Mutating a nanobody against an ArsR/SmtB family transcription factor

The target is an ArsR/SmtB family transcription factor from Corynebacterium diphtheriae.

Target sequence: MSICNDGAMSTPEPLQCITIPVAMPSADLVRRQSLVFKALGDPNRLTLMYLVASAYPATICVCDLTAALDLQQPTVSHHLRVLVDTGLLQREKRGNWVHYSLMPGAWEIVRAVQAVQTTQAT

Starting nanobody, numbered sequentially along the chain: QVQLQESGGGLVQAGGSLRLSCAASGRMNLVTNFGWYRQAPGKERELVATIVFGHAEVYADSVRGRFTIARDNAKNTVYLQMNSLNPEDTAVYYCNAETKVHISQMRFRYWGQGTQVTVSS

Co-folded model of the target and the binder:
């Protein structure tokens, strides 16, 4: 059932339309969703998500991701594997290079995380 | 807004080098990506190299190891050093700046007018 069609008047900043599920999602779906947020609850993995998102529509090579972080290569590879396994990133081998991009839906998650971030110091 | 002006293109022999410059003016404080794209005749515009979040260097596979991107923050200028050029690098090179960070605002892409790079055999 959608809430946004209950006769809301138009405004310069209109109310957000919220779709609420009719029934509780399955326990398995809730568990899978929980794992996504656990994966993002690490600063290094969140940084990787921002880097990959910022390269869109291009993909980004693991070599560039590793060079961008102050971490050991095996640590970066581990974080990337976690993000792939939870369905947030897609891995693609292109010849000698390994590239990463956002899976469908992951863009919306990055956008939502940014919305939690209100302002930065000027 | 952001204004971008490229320079440094030209004709060069295969194996040679060339350095492109792009001076930016305007509201650079919201720009997250600052770099270079290129477009060969009949092909789509493609990423060459860009600096993300002011420090992370991203390269297309076809130029990795041959091209180097660098930024001079004091001059709001990005450079592309192109070494070991081959005829496949022939294209119009476009300076690019992008804002990609704020969820409540549209992502904006700004382009220069382009500079021709021609690599002869």
């Amino acid at each position: 059932m959608s809430i946004c069609n209950d006769g809301a008047m138009s405004t310069p900043e209109p109310l957000q339309c919220i779709t609420i599920p009719v029934a509780m999602p399955s326990a398995d779906l809730v568990r899978r969703q929980s794992l996504v947020f656990k994966a993002l609850g690490d600063p290094n993995r969140l940084t990787l998500m921002y880097l990959v998102a910022s390269a869109y529509p291009a993909t980004i090579c693991v070599c560039d991701l590793t060079a961008a972080l102050d971490l050991q290569q095996p640590t970066v590879s581990h974080h990337l594997r976690v993000l792939v396994d939870t369905g947030l990133l897609q891995r693609e081998k292109r010849g000698n290079w390994v590239h990463y991009s956002l899976m469908p839906g992951a863009w919306e998650i990055v956008r939502a995380v940014q919305a939690v971030q209100t302002t930065q110091a000027t | 807004q952001v204004q971008l002006q490229e320079s440094g293109g030209g004709l060069v022999q295969a194996g040679g080098s060339l350095r492109l410059s792009c001076a930016a003016s305007g509201r650079m404080n919201l720009v997250t990506n600052f770099g270079w794209y290129r477009q060969a005749p009949g092909k789509e515009r493609e990423l060459v190299a860009t600096i993300v979040f002011g420090h992370a260097e991203v390269y297309a596979d076809s130029v990795r190891g041959r091209f180097t991107i660098a930024r001079d923050n004091a001059k709001n200028t990005v450079y592309l050093q192109m070494n070991s050029l081959n005829p496949e690098d022939t294209a119009v090179y476009y300076c690019n700046a992008e804002t990609k960070v704020h969820i409540s605002q549209m992502r904006f892409r700004y382009w220069g007018q382009g500079t021709q790079v021609t690599v002869s055999s």

All structures and effects described here come from computation, and none has been measured in the lab.

Trial 1 combines Asn33Asp in the nanobody's CDR1 with Arg107Pro in CDR3. The pair is predicted to weaken binding greatly. In the parent sequence, Asn33 hydrogen bonds to the backbone of target Ser54, and Arg107 to the backbone of target Tyr56. The variant cannot be placed on the target reliably. Aspartate lacks asparagine's hydrogen bond donor, while proline has no donor and stiffens the loop. Either could be responsible, and both are dropped.

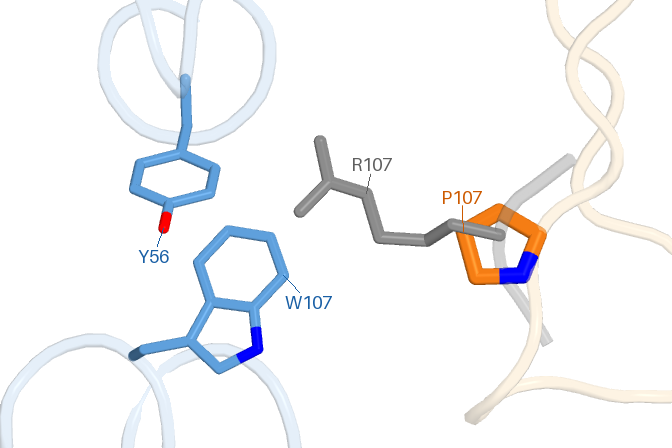
Arg107Pro near target Tyr56 and Trp107, with the variant laid onto the parent's pose; the old side chain is gray, the new one orange and the target's residues blue. Only one of the repeated predictions is pictured each time, with dashes for its possible hydrogen bonds; the discussion ignores those that don't recur across predictions.

Trial 2 makes His55Leu in CDR2, and predicted binding stays about the same. His55 only grazes target Ala68, whereas the nonpolar leucine packs against Leu51 on a target helix. Nanobody Ala56 also settles against Leu51. However, nanobody Phe53 loses that same partner, and nanobody Ile103 loses target Ala115. The gains and losses may simply cancel, and the parent sequence is unchanged.

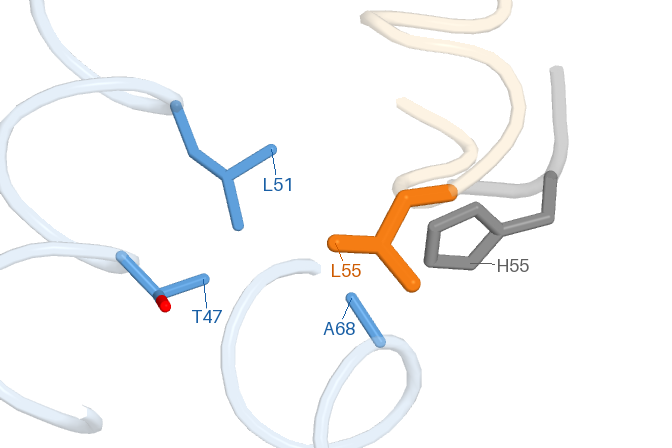
His55Leu with target Thr47, Leu51 and Ala68.

Trial 3 pairs Ala56Glu in CDR2 with Ile103Met in CDR3. Together they are predicted to weaken binding severely. Ala56 lies at the edge of contact with target Leu51 and Ala68, and Ile103 packs along a target helix at Arg111, Gln114 and Ala115. No convincing arrangement emerges for the variant. Glutamate would bring bulk and charge to a nonpolar patch, and flexible methionine may fit the helix less well than branched isoleucine. Their effects cannot be separated, and neither is kept.

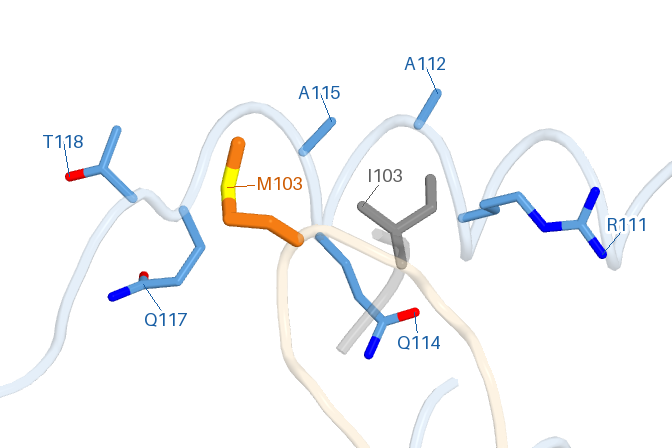
Ile103Met overlaid on the parent's pose, beside target Arg111, Ala112, Gln114, Ala115, Gln117 and Thr118.

Trial 4 introduces Lys100Met in CDR3, with essentially no effect on predicted binding. Lysine and methionine both just brush target Gln114. With so little contact, the positive charge appears to contribute little in this parent, and a nonpolar chain of similar length finds nothing new. Lys100 stays.

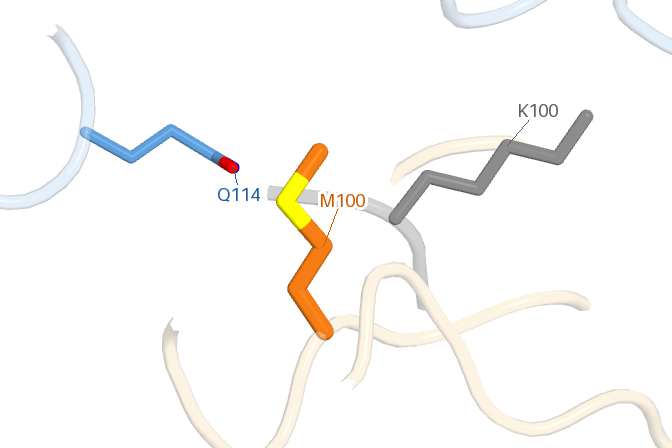
Lys100Met near target Gln114, with the parent nanobody laid onto the variant's pose.

Trial 5 changes CDR1 by Asn33Thr, which is predicted to weaken binding greatly. Asn33 supplies a hydrogen bond to the backbone of target Ser54, and with threonine there the complex has no dependable pose. Threonine can also form hydrogen bonds, but it is shorter and branches next to the backbone, so its hydroxyl probably cannot reach where the amide does. Asn33 is retained.

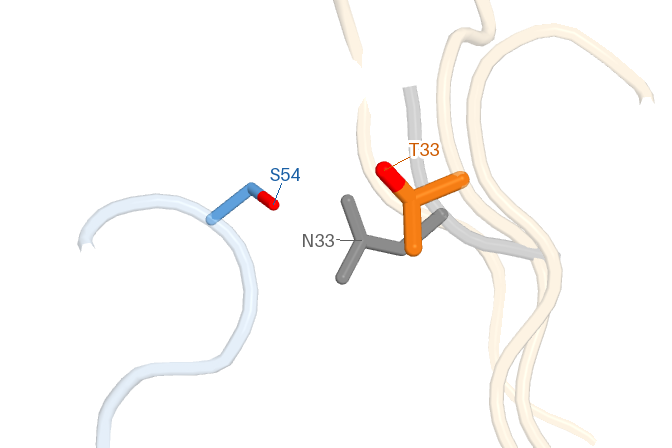
Asn33Thr beside target Ser54, with the variant superimposed on the parent's pose.

Trial 6 places Ile103Asp in CDR3. This mutation is predicted to weaken binding. Isoleucine lies against target Arg111, Gln114 and Ala115, while aspartate makes no lasting contact with the target. Although Arg111 might seem to invite an acid, no salt bridge appears. The site seems to favor nonpolar packing against the alanine and the carbon stems of the longer side chains, and Ile103 remains.

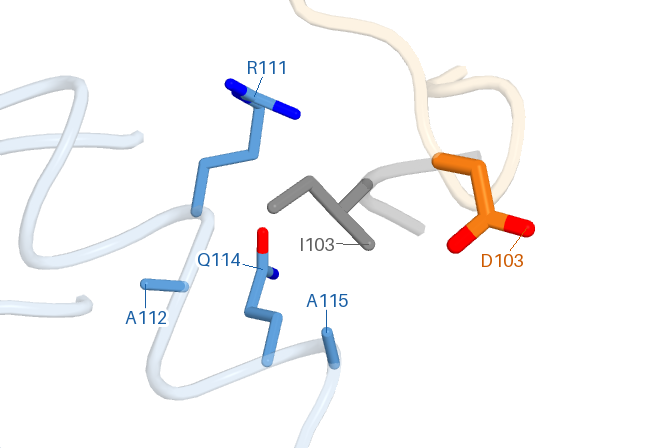
Ile103Asp with target Arg111, Ala112, Gln114 and Ala115.

Trial 7 brings together Asn33His in CDR1 and Ala56Val in CDR2. The combination is predicted to weaken binding sharply, and its position on the target is uncertain. Histidine's ring may be unable to reproduce the hydrogen bond from Asn33 to the backbone of target Ser54. Valine adds branching where the small Ala56 sits close to target Leu51 and Ala68, and may crowd them. Neither can be singled out, and both are discarded.

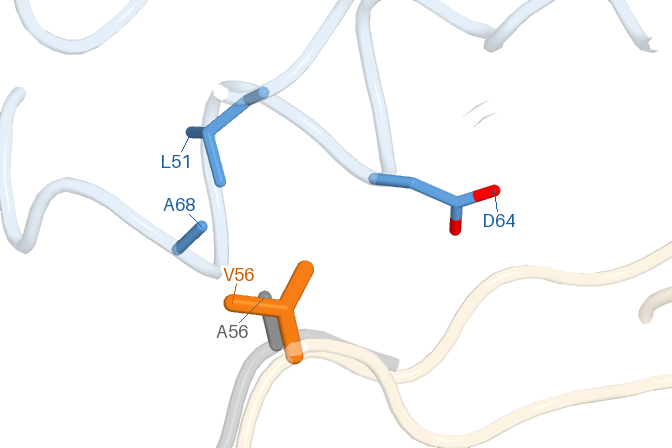
Ala56Val with target Leu51, Asp64 and Ala68.

Trial 8 combines His55Leu and Glu57His, both in CDR2, and is predicted to strengthen binding. Where His55 only skimmed target Ala68, Leu55 packs against both Ala68 and Leu51. As in trial 2, nanobody Ala56 gains contact with target Leu51 and nanobody Phe53 loses it. Position 57 makes only glancing contact with target Asp64, whether it holds glutamate or histidine.

Since His55Leu alone was neutral, Glu57His appears to help in its company. Removing a negative charge near the target's Asp64 may ease repulsion and let the loop sit better, though the contacts do not establish this and Glu57His is not tested alone. Both mutations enter the parent sequence.

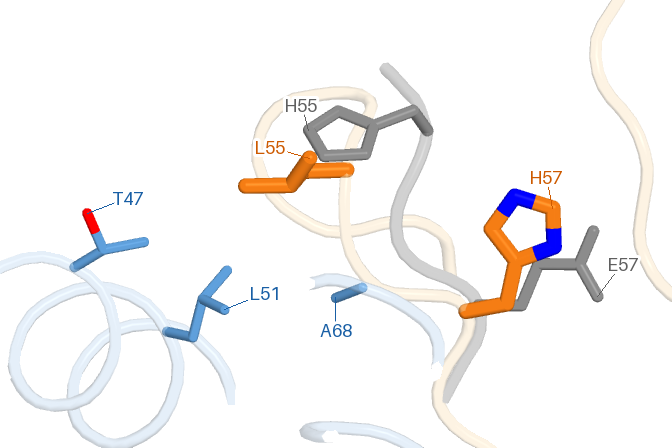
His55Leu and Glu57His, with target Thr47, Leu51 and Ala68.

Trial 9 makes Ala56Val and Val58Tyr in CDR2. A large weakening of binding is predicted. In the parent sequence, Ala56 now packs against target Leu51, and Val58 rests on Ile60 in a target loop. The variant yields no trustworthy pose. Both mutations enlarge side chains that already touch the target, so crowding is a plausible cause, although it could arise at either site. Neither is carried forward.

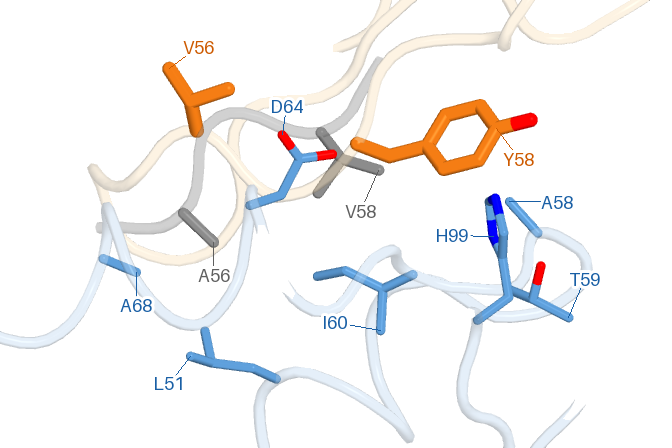
Ala56Val and Val58Tyr laid onto the parent's pose, among target Leu51, Ala58, Thr59, Ile60, Asp64, Ala68 and His99.

Trial 10 makes Leu55Ala in CDR2, and is predicted to weaken binding substantially. Leu55 spans target Leu51 and Ala68, whereas alanine keeps no consistent contact with the target. Both are nonpolar, so the difference is probably one of reach: a methyl group is too short to cover this patch. Leucine brought no net gain on its own in trial 2, yet the present parent seems to rely on its bulk, and it stays.

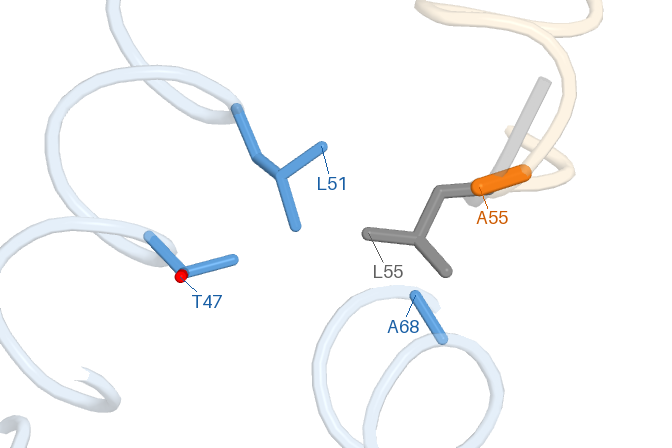
Leu55Ala with target Thr47, Leu51 and Ala68.

Trial 11 introduces Phe53Leu in CDR2, which is predicted to strengthen binding. Phe53 packs against target Tyr50 and Ser54 but has been out of contact with Leu51 since trial 8. Leucine holds on to Tyr50 and Ser54 and recovers Leu51. Nanobody Lys100 also gains a hydrogen bond to the backbone of target Tyr56. The smaller, more adaptable side chain may share the helix surface with nanobody Leu55 and Ala56 more easily than a rigid ring does. Leu53 joins the parent sequence.

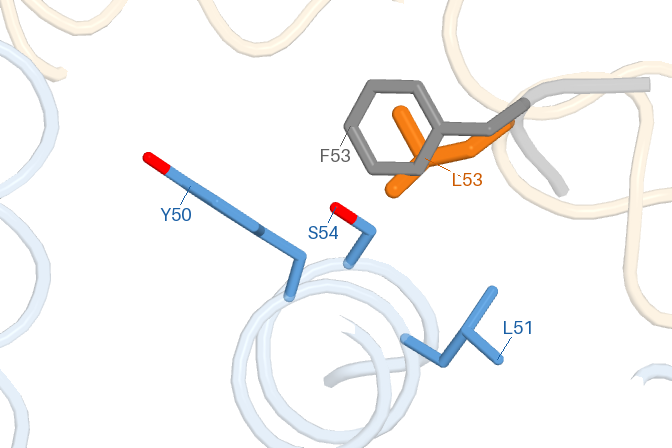
Phe53Leu with target Tyr50, Leu51 and Ser54.

Trial 12 changes CDR3 by Arg107Asn. This is predicted to strengthen binding. By now Arg107 has lost its original hydrogen bond and only brushes Tyr56 and Pro57 in a target loop, and asparagine makes no persistent contact at all. The contacts therefore do not explain the gain. One possibility is that a long, charged side chain with no firm partner costs more than it returns. Asn107 is carried forward.

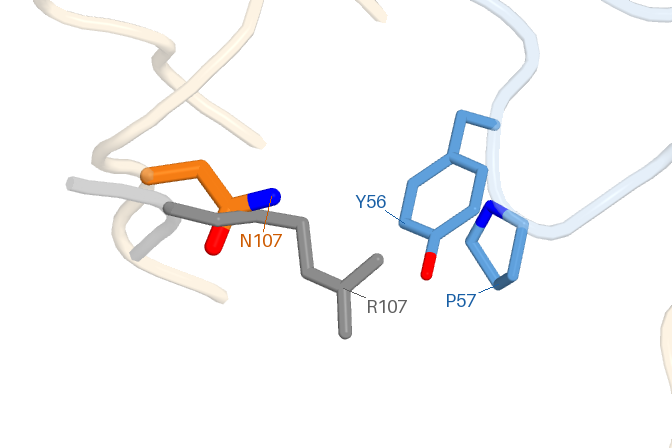
Arg107Asn near target Tyr56 and Pro57.

Trial 13 pairs Leu53Phe with Ala56Val in CDR2, and the two are predicted to weaken binding greatly. Leu53 packs against target Tyr50, Leu51 and Ser54, but phenylalanine keeps only Ser54. Val56 touches more of the target than alanine did, adding Asp64 and Ala68 to Leu51. Meanwhile, nanobody Leu55 loses its hold on both Leu51 and Ala68. The bulkier residues appear to displace their neighbor, so the added contacts at one position come at the expense of the loop's overall fit. Both are set aside.

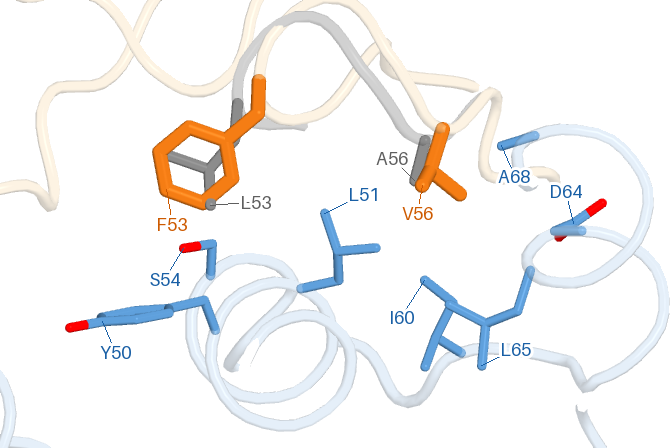
Ala56Val and Leu53Phe, with target Tyr50, Leu51, Ser54, Ile60, Asp64, Leu65 and Ala68.

Trial 14 makes Leu53Phe alone in CDR2. It is predicted to weaken binding. The ring keeps target Tyr50 and Ser54 but gives up Leu51, and nanobody Val52 loses its packing against target Ala55. This mirrors trial 11 and supports leucine as the better fit. The loss is smaller than in trial 13, and Leu55 keeps its contacts, which suggests that Val56 added harm of its own there. Leu53 remains.

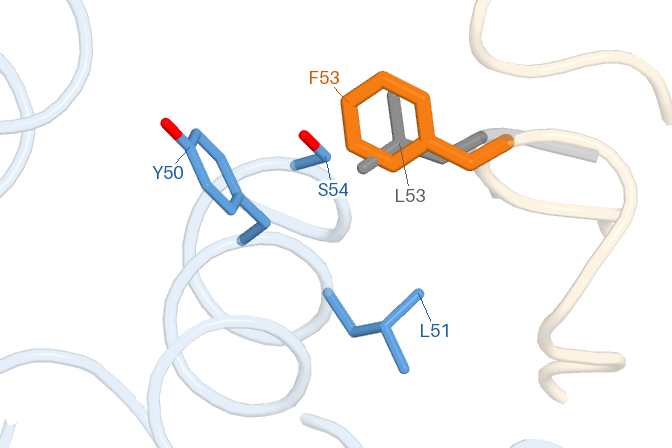
Leu53Phe with target Tyr50, Leu51 and Ser54.

Trial 15 places Leu53Ile in CDR2, and binding is predicted to weaken sharply. Isoleucine maintains none of leucine's packing against target Tyr50, Leu51 and Ser54. Its neighbors suffer too: nanobody Val52 loses target Ala55, nanobody Leu55 loses target Ala68, and nanobody Ala56 loses target Leu51. The two side chains are isomers, so shape is the likely cause. Isoleucine branches one carbon nearer the backbone, which may unsettle the whole loop. The mutation is dropped.

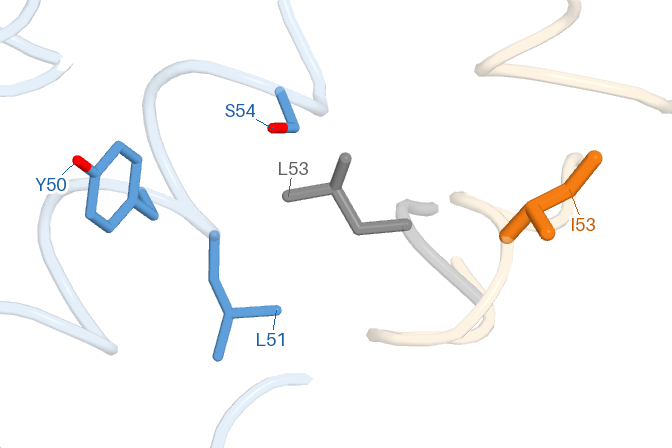
Leu53Ile with target Tyr50, Leu51 and Ser54.

Trial 16 makes Asn33Thr in CDR1 of the current parent sequence, where it is predicted to weaken binding. The hydrogen bond to the backbone of target Ser54 gives way to a faint contact. Nanobody Leu55 also loses target Ala68, and nanobody Lys100 loses its hydrogen bond to the backbone of target Tyr56. Asn33 thus seems to help position the other loops. The penalty is milder than in trial 5, perhaps because the revised CDR2 holds the complex together better, but Asn33 is still kept.

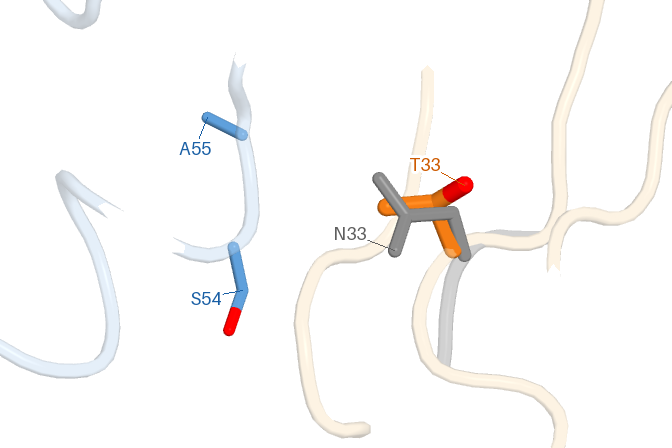
Asn33Thr with target Ser54 and Ala55.

The best design is the one from trial 12, carrying Phe53Leu, His55Leu, Glu57His and Arg107Asn. It is predicted to bind far more strongly than the starting nanobody, and its interface is modelled with confidence.

Final nanobody: QVQLQESGGGLVQAGGSLRLSCAASGRMNLVTNFGWYRQAPGKERELVATIVLGLAHVYADSVRGRFTIARDNAKNTVYLQMNSLNPEDTAVYYCNAETKVHISQMNFRYWGQGTQVTVSS

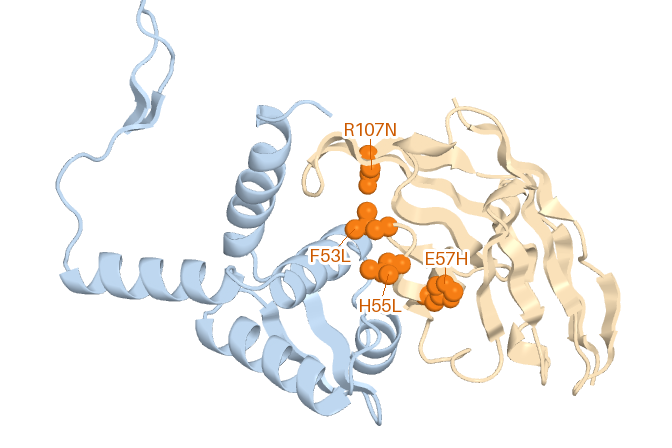
The whole final complex, with the target in pale blue, the nanobody in pale orange and the side chains that differ from the start as orange spheres.

For this target, the predictions favor a closely fitted, nonpolar CDR2 over the helical surface formed by target Tyr50, Leu51, Ser54, Ala55 and Ala68. Leucine suits nanobody position 53 better than phenylalanine and much better than isoleucine, and position 55 benefits from leucine's reach. Nanobody Val52, Ala56 and Val58 complete the packing, the last against target Ile60. Keeping 56 and 58 small is the safer choice, although larger residues there were only tried alongside other mutations.

Around this core, the predictions favor asparagine at nanobody position 33, bonded to the backbone of target Ser54, and a nonpolar residue such as isoleucine at 103, which ends up against target Val110 and Gln114. Nanobody Lys100 hydrogen bonds to the backbones of target Ser54 and Tyr56 in the final model, though it was replaceable at the start. Other contacts persist but were never tested by mutation. The backbone of nanobody Tyr59 hydrogen bonds to target Asp64, and framework Asp61 packs against target Trp97 and hydrogen bonds to target His99. Framework Arg64 lies against target Cys61, Cys63 and Trp97 and forms a salt bridge with target Asp64.

At the margins, the predictions favor histidine over glutamate at nanobody position 57 when Leu55 is present, and asparagine over a loosely engaged arginine at 107. They argue against replacing Asn33, putting an acid at 103, shortening Leu55, or adding bulk or near-backbone branching that pushes neighboring CDR2 residues off the target.